The starting design is a nanobody modeled against the N-terminal region of a bifunctional DNA primase/polymerase.

Target: MDTQVALNSAITDWLARAHPMPEHARAEWAVQGVALLPLGRQFAAVRIPGPLVHAALGSADEDVVAELLSLRLRGPVIHDHRSTGPTYYALIQWHAGLIWDRGETAPCLQGDTYLGVPHIDRREPPGTYWVTPPRYEGDLCRPQAVRDLIDAGCQQFSQADAPLPGPTRGGNRSRSLAGGAGSEEVTR

Starting nanobody: EVQLVESGGGLVQAGGSLRLSCAASGFTIRSAYLYWYRQAPGKEREWVAAILSNGRTIYADSVKGRFTISRDNSKNTVYLQMNSLKPEDTAVYYCNVLRLIEPALARSYWGQGTQVTVSS

Here is the predicted structure of the unmutated complex.
């Protein structure tokens, strides 16, 4: 028996239990490799801007980031691209999300939000993939480790801070969030 | 602002057909994940059918071959065509939409439900 296959199966089952109908999540993984799972039931997710992570780690190289996040957070991290650039989602226990105190910098998502969770085998770009997959069922980042990473990134921005002339401060957020997705060619 | 309104439910004889509609307002369904769920009396809610954001459709085993999910982007409406209905299909049917706000983030919205009753 392959121990890694059994471990991945147990992790996948644990992830699927975040969905009120786990068979639905398994069907999504089978068809498209990513399942939308509700946050705030089994775990919450801290959304950390990519530049903040890269500043905290001193690197944007994918292999270096994966290694350092594994050492620093010791728990699962998902990568995805927002319209404003790369984003990391650190999974923490849902109770810690209720008292999360870094929300202005890196909000903790839960409640009515679903996160695209990649199949356990999706470990590489492009799209949504595990930077550091769960190591066992129930594996989550320690909330304090996530806070420490955020604080380190914020400190690096302060030390490296050169005031920009302010060309894009207010305008980019709304346009980035309103950016169109999906094909107008899809019809039934 | 976001609303989902189901319609098309009713009483039908076993072997008959119904078409459910779910009209969305306040956002476009073009790139959303589109689902139908149902809940029979005394049972837990169960998934019935989905259209994923890439356009692929998937079905629960209990309805495969009998039900068809589809959408009409010009009417911003998702449909469930239910054929060969059985008494076991009796339930409140709910439309559920996961609206993508980022490539890996979605927000969930539910309709109020429409009753389907299949008599033997």
């Amino acid at each position: 028996m392959d121990t890694q296959v059994a471990l991945n199966s147990a992790i996948t089952d644990w992830l699927a239990r975040a969905h009120p109908m786990p068979e639905h999540a398994r069907a999504e993984w089978a068809v498209q490799g990513v399942a939308l799972l509700p946050l705030g039931r089994q775990f919450a997710a801290v959304r950390i801007p990519g530049p903040l992570v890269h500043a905290a780690l001193g690197s944007a190289d994918e292999d270096v980031v994966a290694e350092l996040l594994s050492l620093r957070l010791r728990g699962p991290v998902i990568h995805d691209h927002r319209s404003t650039g790369p984003t990391y989602y650190a999974l923490i226990q849902w109770h810690a999300g209720l008292i999360w105190d870094r929300g202005e910098t890196a909000p903790c998502l839960q409640g009515d939000t679903y996160l695209g969770v990649p199949h356990i085998d999706r470990r590489e770009p492009p799209g949504t993939y595990w930077v550091t997959p769960p190591r066992y069922e129930g594996d989550l980042c320690r909330p304090q480790a996530v806070r420490d990473l955020i604080d380190a990134g914020c400190q690096q921005f302060s030390q490296a801070d050169a005031p920009l002339p302010g060309p894009t401060r207010g305008g980019n957020r709304s346009r980035s969030l309103a950016g169109g997705a999906g094909s107008e060619e899809v019809t039934r | 602002e976001v609303q989902l309104v189901e319609s098309g439910g009713g009483l039908v004889q076993a072997g008959g057909s119904l078409r459910l509609s779910c009209a969305a307002s306040g956002f476009t369904i073009r790139s959303a994940y589109l689902y139908w769920y149902r809940q029979a009396p005394g049972k837990e809610r169960e998934w019935v059918a989905a259209i994923l954001s890439n356009g692929r459709t998937i079905y629960a085993d209990s309805v495969k071959g009998r039900f068809t999910i589809s959408r009409d982007n010009s009417k911003n409406t998702v449909y469930l065509q239910m054929n060969s209905l059985k008494p076991e299909d009796t339930a409140v049917y709910y439309c559920n939409v996961l609206r993508l706000i980022e490539p890996a983030l979605a927000r969930s919205y539910w309709g109020q439900g429409t009753q389907v009753t299949v008599s033997s």

Residues are numbered sequentially along each chain, without an antibody scheme. The nanobody's CDR1, CDR2 and framework cover the target's helical surface from H24 to Q32, while CDR3 makes backbone hydrogen bonds with the target's Y114–G116 strand. All structures and binding effects here are computed, and none has been tested experimentally. Each mutant is compared with the parent, the best design so far, which stays in place unless stated otherwise.

## Mutant 1

Y35L, E102G and A106P alter CDR1 and CDR3. Y35 hydrogen-bonds to target E28, E102 forms a salt bridge with target R82, and A106 pairs its backbone with target Y114. The predicted loss is large, and no reliable complex emerges. Leucine lacks the hydroxyl, glycine the charge and proline the backbone NH, so any could be responsible.

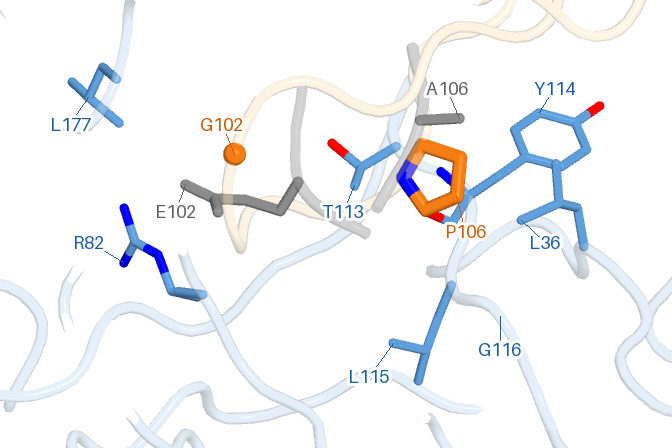
A106P and E102G laid onto the parent's pose near target R82 and Y114, with old side chains gray, new ones orange and target residues blue. The close-ups each come from a single predicted structure, whose polar contacts are dashed; the text counts only contacts that most of the models share.

## Mutant 2

S53V changes a CDR2 serine that grazes target Q32. It is predicted to be harmless. Valine is equally peripheral, and the salt bridge from binder E102 to target R82 disappears without evident cost.

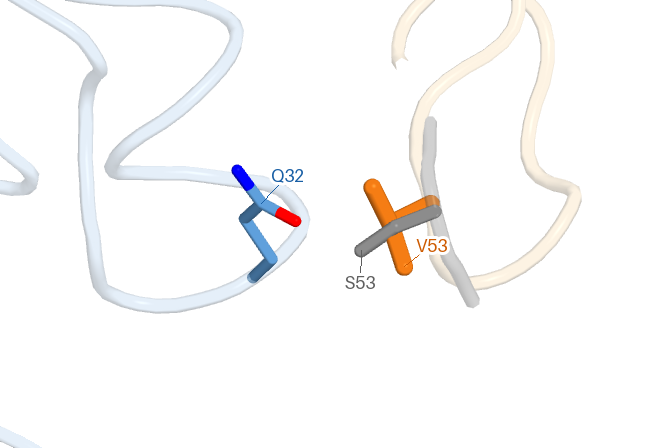
S53V beside target Q32.

## Mutant 3

I51E, L52W and L98G come together. In CDR2, I51 has no lasting contact and L52 lies against target E28, V31 and Q32. In CDR3, L98 touches target L36 and Y114. This mutant comes out far behind in the prediction, with no dependable pose. Possible causes include a charge at a normally inward-facing position, crowding by tryptophan and lost packing at 98.

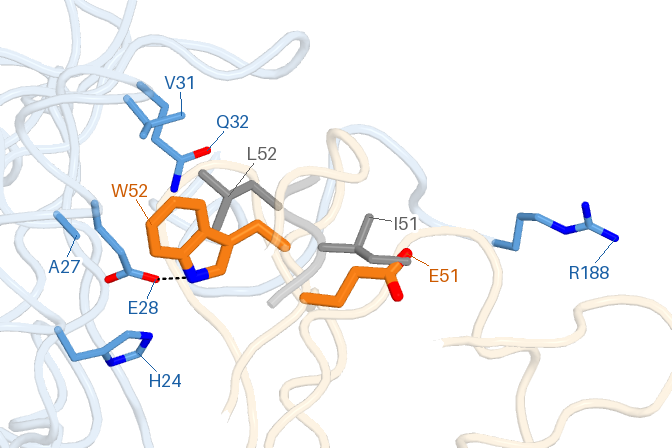
L52W and I51E near target E28, V31 and Q32.

## Mutant 4

R30F replaces a CDR1 arginine that makes no steady contact. Predicted binding is essentially unchanged. Phenylalanine also finds no lasting partner, suggesting that this position lies outside the interface.

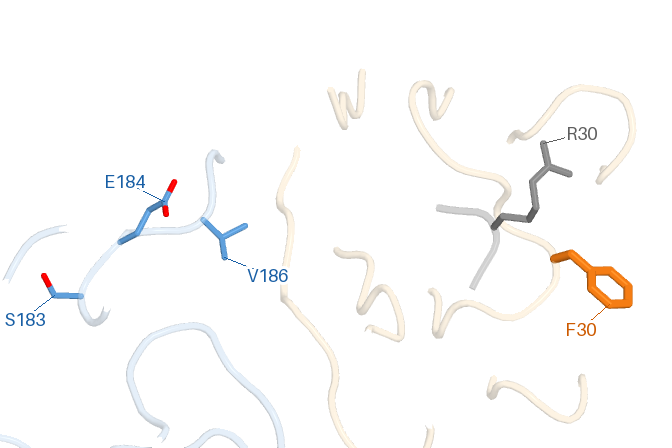
R30F with target S183, E184 and V186.

## Mutant 5

L98M, P103A and A104I all fall in CDR3. L98 touches target L36 and Y114, P103 skims target D80–R82, and A104 contacts target D80 and G116. The combination is predicted to bind more tightly and becomes the parent.

M98 keeps leucine's partners and A103 stays marginal. I104 retains the backbone bond to target G116 and reaches Y89, L115 and T128. Filling this largely nonpolar recess may outweigh the hydrogen bonds lost to target D80 and D112, although no mutation is isolated.

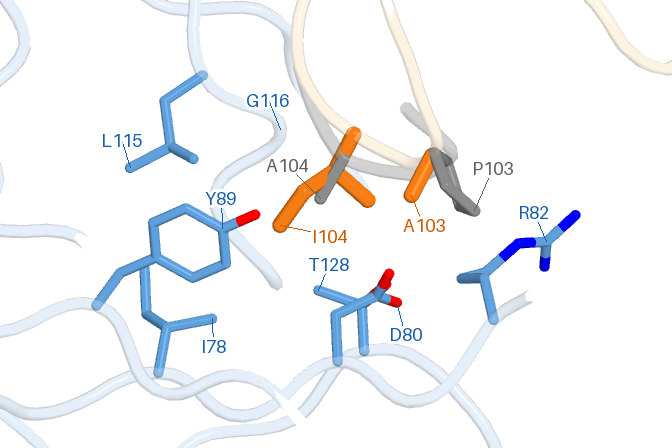
A104I and P103A among target D80, Y89, L115 and T128.

## Mutant 6

R56N changes a CDR2 residue resting on target V31. A103P restores proline near target R82, and I104V shortens the side chain in the recess. The result is a predicted loss. N56 and V104 keep their partners, and P103 now leans on target R82. The shorter side chains may bury less surface, but the contacts reveal no clear cause.

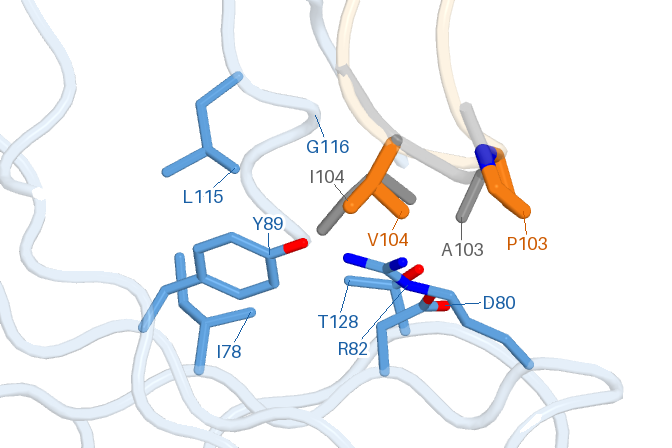
I104V and A103P near target R82, Y89 and L115.

## Mutant 7

Y33S, N54K and R56N span CDR1 and CDR2. Y33 hydrogen-bonds to target Q32 and touches L36, N54 brushes target V31 and Q32, and R56 rests on V31. The set is predicted to be harmful. S33 and K54 make no steady contact, while N56 still reaches target V31. Losing tyrosine's contacts may matter, but R56N is shared with the previous mutant and is also suspect.

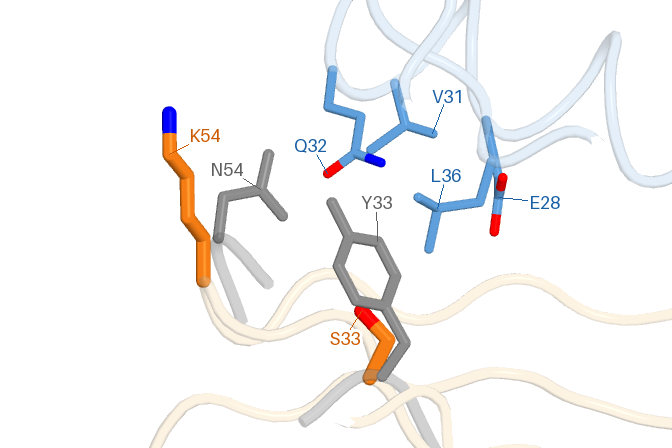
Y33S and N54K near target V31, Q32 and L36.

## Mutant 8

R56Y alone replaces the arginine lying on target V31. It comes out behind in the prediction. Tyrosine still covers V31, but binder Y33 no longer packs against target Q32. Arginine's long, flexible side chain probably suits this helix edge better than either a ring or a short amide.

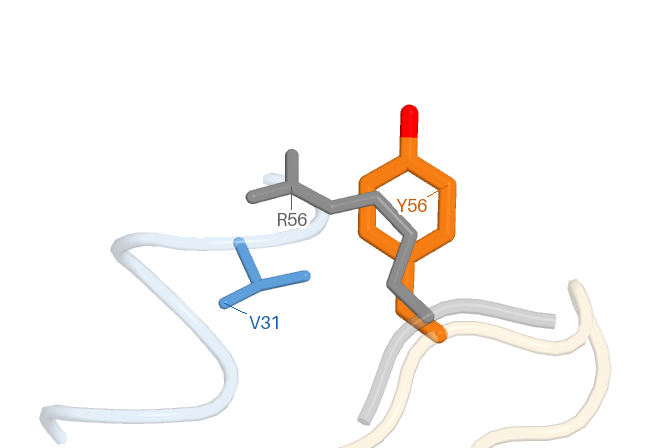
R56Y beside target V31.

## Mutant 9

L100F enlarges a CDR3 residue with no consistent target contact. This is a predicted gain, and the mutant becomes the parent. F100 reaches target L36, so the likely benefit is extra hydrophobic surface buried beside that already touched by binder M98.

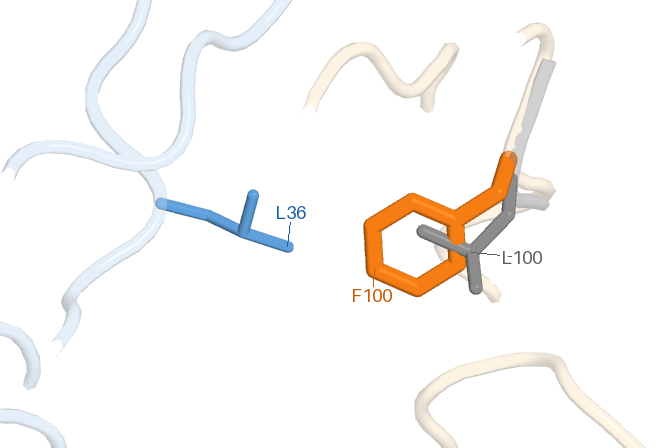
L100F beside target L36.

## Mutant 10

M98L, I104V and L105Y alter CDR3. M98 touches target L36 and Y114, I104 fills the recess, and L105 nestles among target Y89, L109, T113 and L115. The mutant is predicted to bind much more weakly.

L98 loses target L36, Y105 loses target Y89 and L109, and V104 trades target L115 for packing on G116. Farther away, binder Y35 loses its bond to target E28. Tyrosine may fit leucine's pocket poorly and shift the whole nanobody, though the other mutations could contribute.

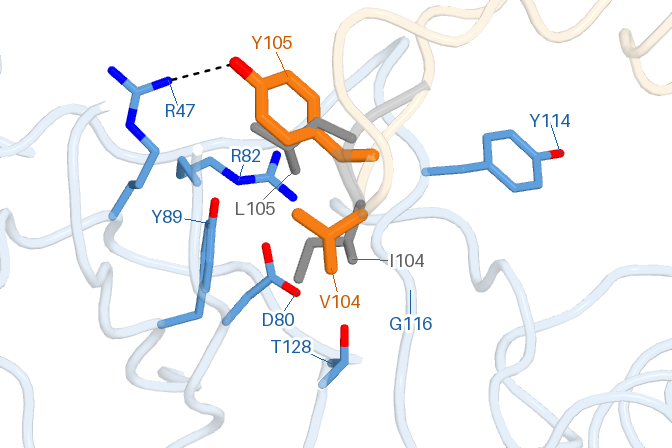
I104V and L105Y near target D80, Y89 and Y114.

## Mutant 11

L52D, I58V and A103M are combined. L52 and I58 flank target V31, also touching E28 and A27 respectively, while A103 grazes target D80. A large predicted loss follows. D52 and V58 scarcely reach the helix, and M103 remains peripheral. The likely cost is lost nonpolar packing, perhaps worsened by placing aspartate near the target's acidic E28.

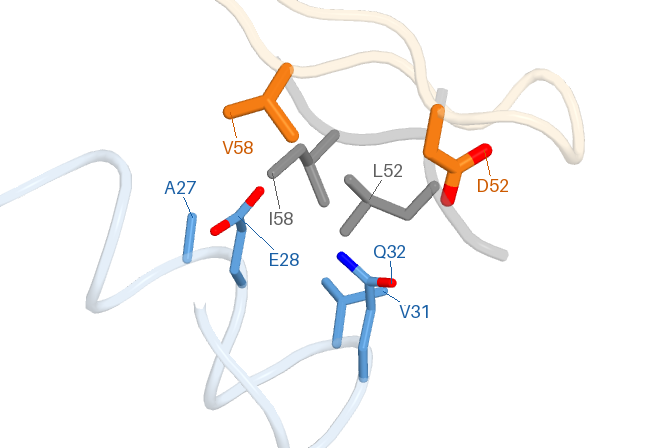
I58V and L52D near target A27, E28, V31 and Q32.

## Mutant 12

Y33N, E102I and R107K replace the tyrosine bonded to target Q32, the glutamate paired here with target R47 and R82, and the arginine contacting target D112 and T113. Together they are predicted to be helpful, giving a new parent.

K107 forms a salt bridge with target D112 and keeps the T113 hydrogen bond. I102 packs against target R47, while N33 barely reaches the target and binder L52 loses some helix contact. Better CDR3 seating may explain the gain, but credit cannot be divided. Evidently neither Y33 nor E102 is indispensable in the model.

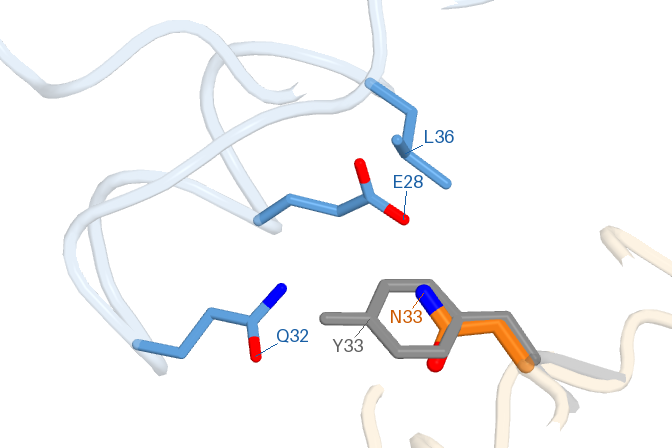
Y33N near target E28, Q32 and L36.

## Mutant 13

I102E, L105F and A106M change CDR3 residues touching target R47, the L109 pocket, and L36 and Y114, respectively. The prediction puts this mutant far behind and yields no trustworthy pose. Earlier parents accommodate E102, so crowding at 105 or 106 seems the likelier cause.

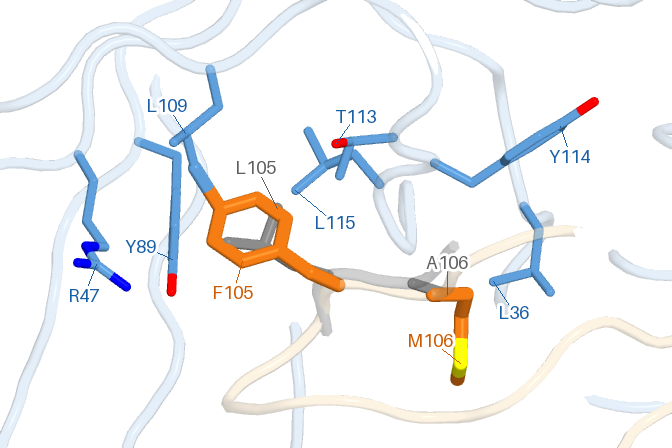
L105F and A106M near target L36, Y89, L109 and Y114.

## Mutant 14

M98N, I102V and I104L replace residues against target L36 and Y114, R47, and the recess, respectively. They are predicted to be very harmful. N98 loses target Y114, V102 touches target E184 instead of R47, and L104 keeps isoleucine's partners. A polar amide probably suits the hydrophobic patch at 98 poorly, though the other changes may matter too.

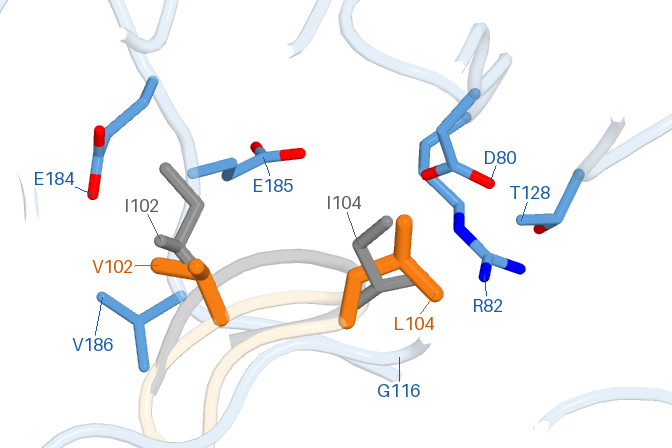
I104L and I102V near target D80, T128 and E184.

## Mutant 15

L52F, L105A and S108Y alter residues touching target Q32, the L109 pocket and Y114, respectively. Predicted binding is much weaker. F52 gains helix contacts and Y108 keeps target Y114, but A105 barely reaches the pocket walls, and binder Y37 and R45 lose target M21. An underfilled pocket is a plausible cause.

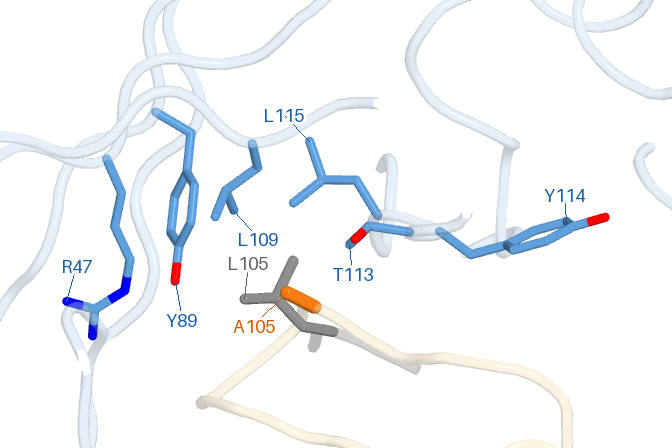
L105A among target Y89, L109, T113 and L115.

## Mutant 16

N33R, Y35A and S108D are combined. N33 only grazes the target, Y35 packs on target H24 and bonds to E28, and S108 touches target Y114. The predicted loss is large. R33 gains a salt bridge with target E28 and D108 a hydrogen bond to target Y114, but A35 makes no steady contact. The new polar bonds may fail to compensate for the missing tyrosine.

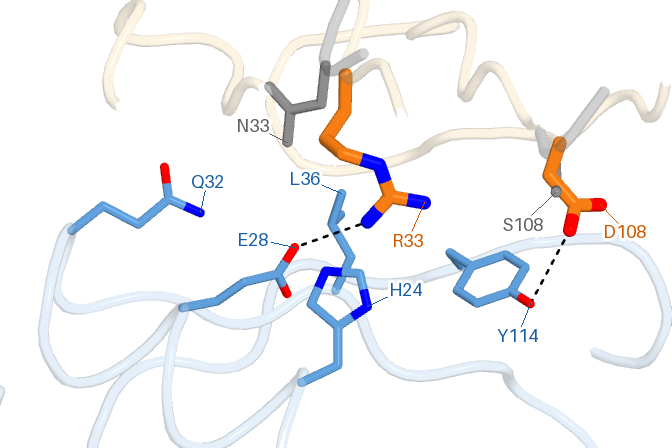
N33R and S108D with target E28, L36 and Y114.

## What the target favors

Mutant 12 is the best design, far ahead of the start in the prediction and with a confidently modeled interface. It carries Y33N, L98M, L100F, E102I, P103A, A104I and R107K.

Final nanobody: EVQLVESGGGLVQAGGSLRLSCAASGFTIRSANLYWYRQAPGKEREWVAAILSNGRTIYADSVKGRFTISRDNSKNTVYLQMNSLKPEDTAVYYCNVMRFIIAILAKSYWGQGTQVTVSS

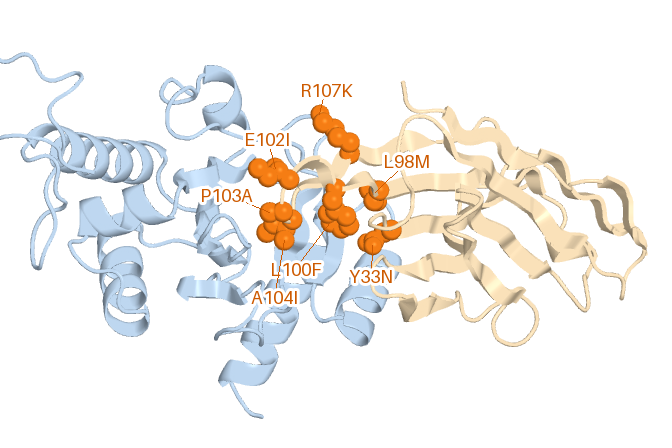
The final complex, with the target pale blue, the binder pale orange and side chains differing from the start as orange spheres.

The predictions favor a CDR3 that pairs its backbone with target Y114 and G116 through binder positions 106 and 104, surrounded by well-fitted nonpolar side chains. These are methionine at 98 and phenylalanine at 100 against target L36, isoleucines at 102 and 104, leucine at 105 and a small alanine at 106. Lysine at 107 complements target D112.

On the helical surface, they favor binder Y35 against target H24 and E28, medium-sized aliphatic residues at 52 and 58, and arginine at 56 beside target V31. Framework Y37, R45 and W47 cover target M21 and H24.

Changes to avoid include aromatics or alanine at 105, removal of Y35, bulk or negative charge at 52, glycine or asparagine at 98, and proline at 106. These warnings come from combined mutations, so they are less certain than the isolated preferences for R56 and F100.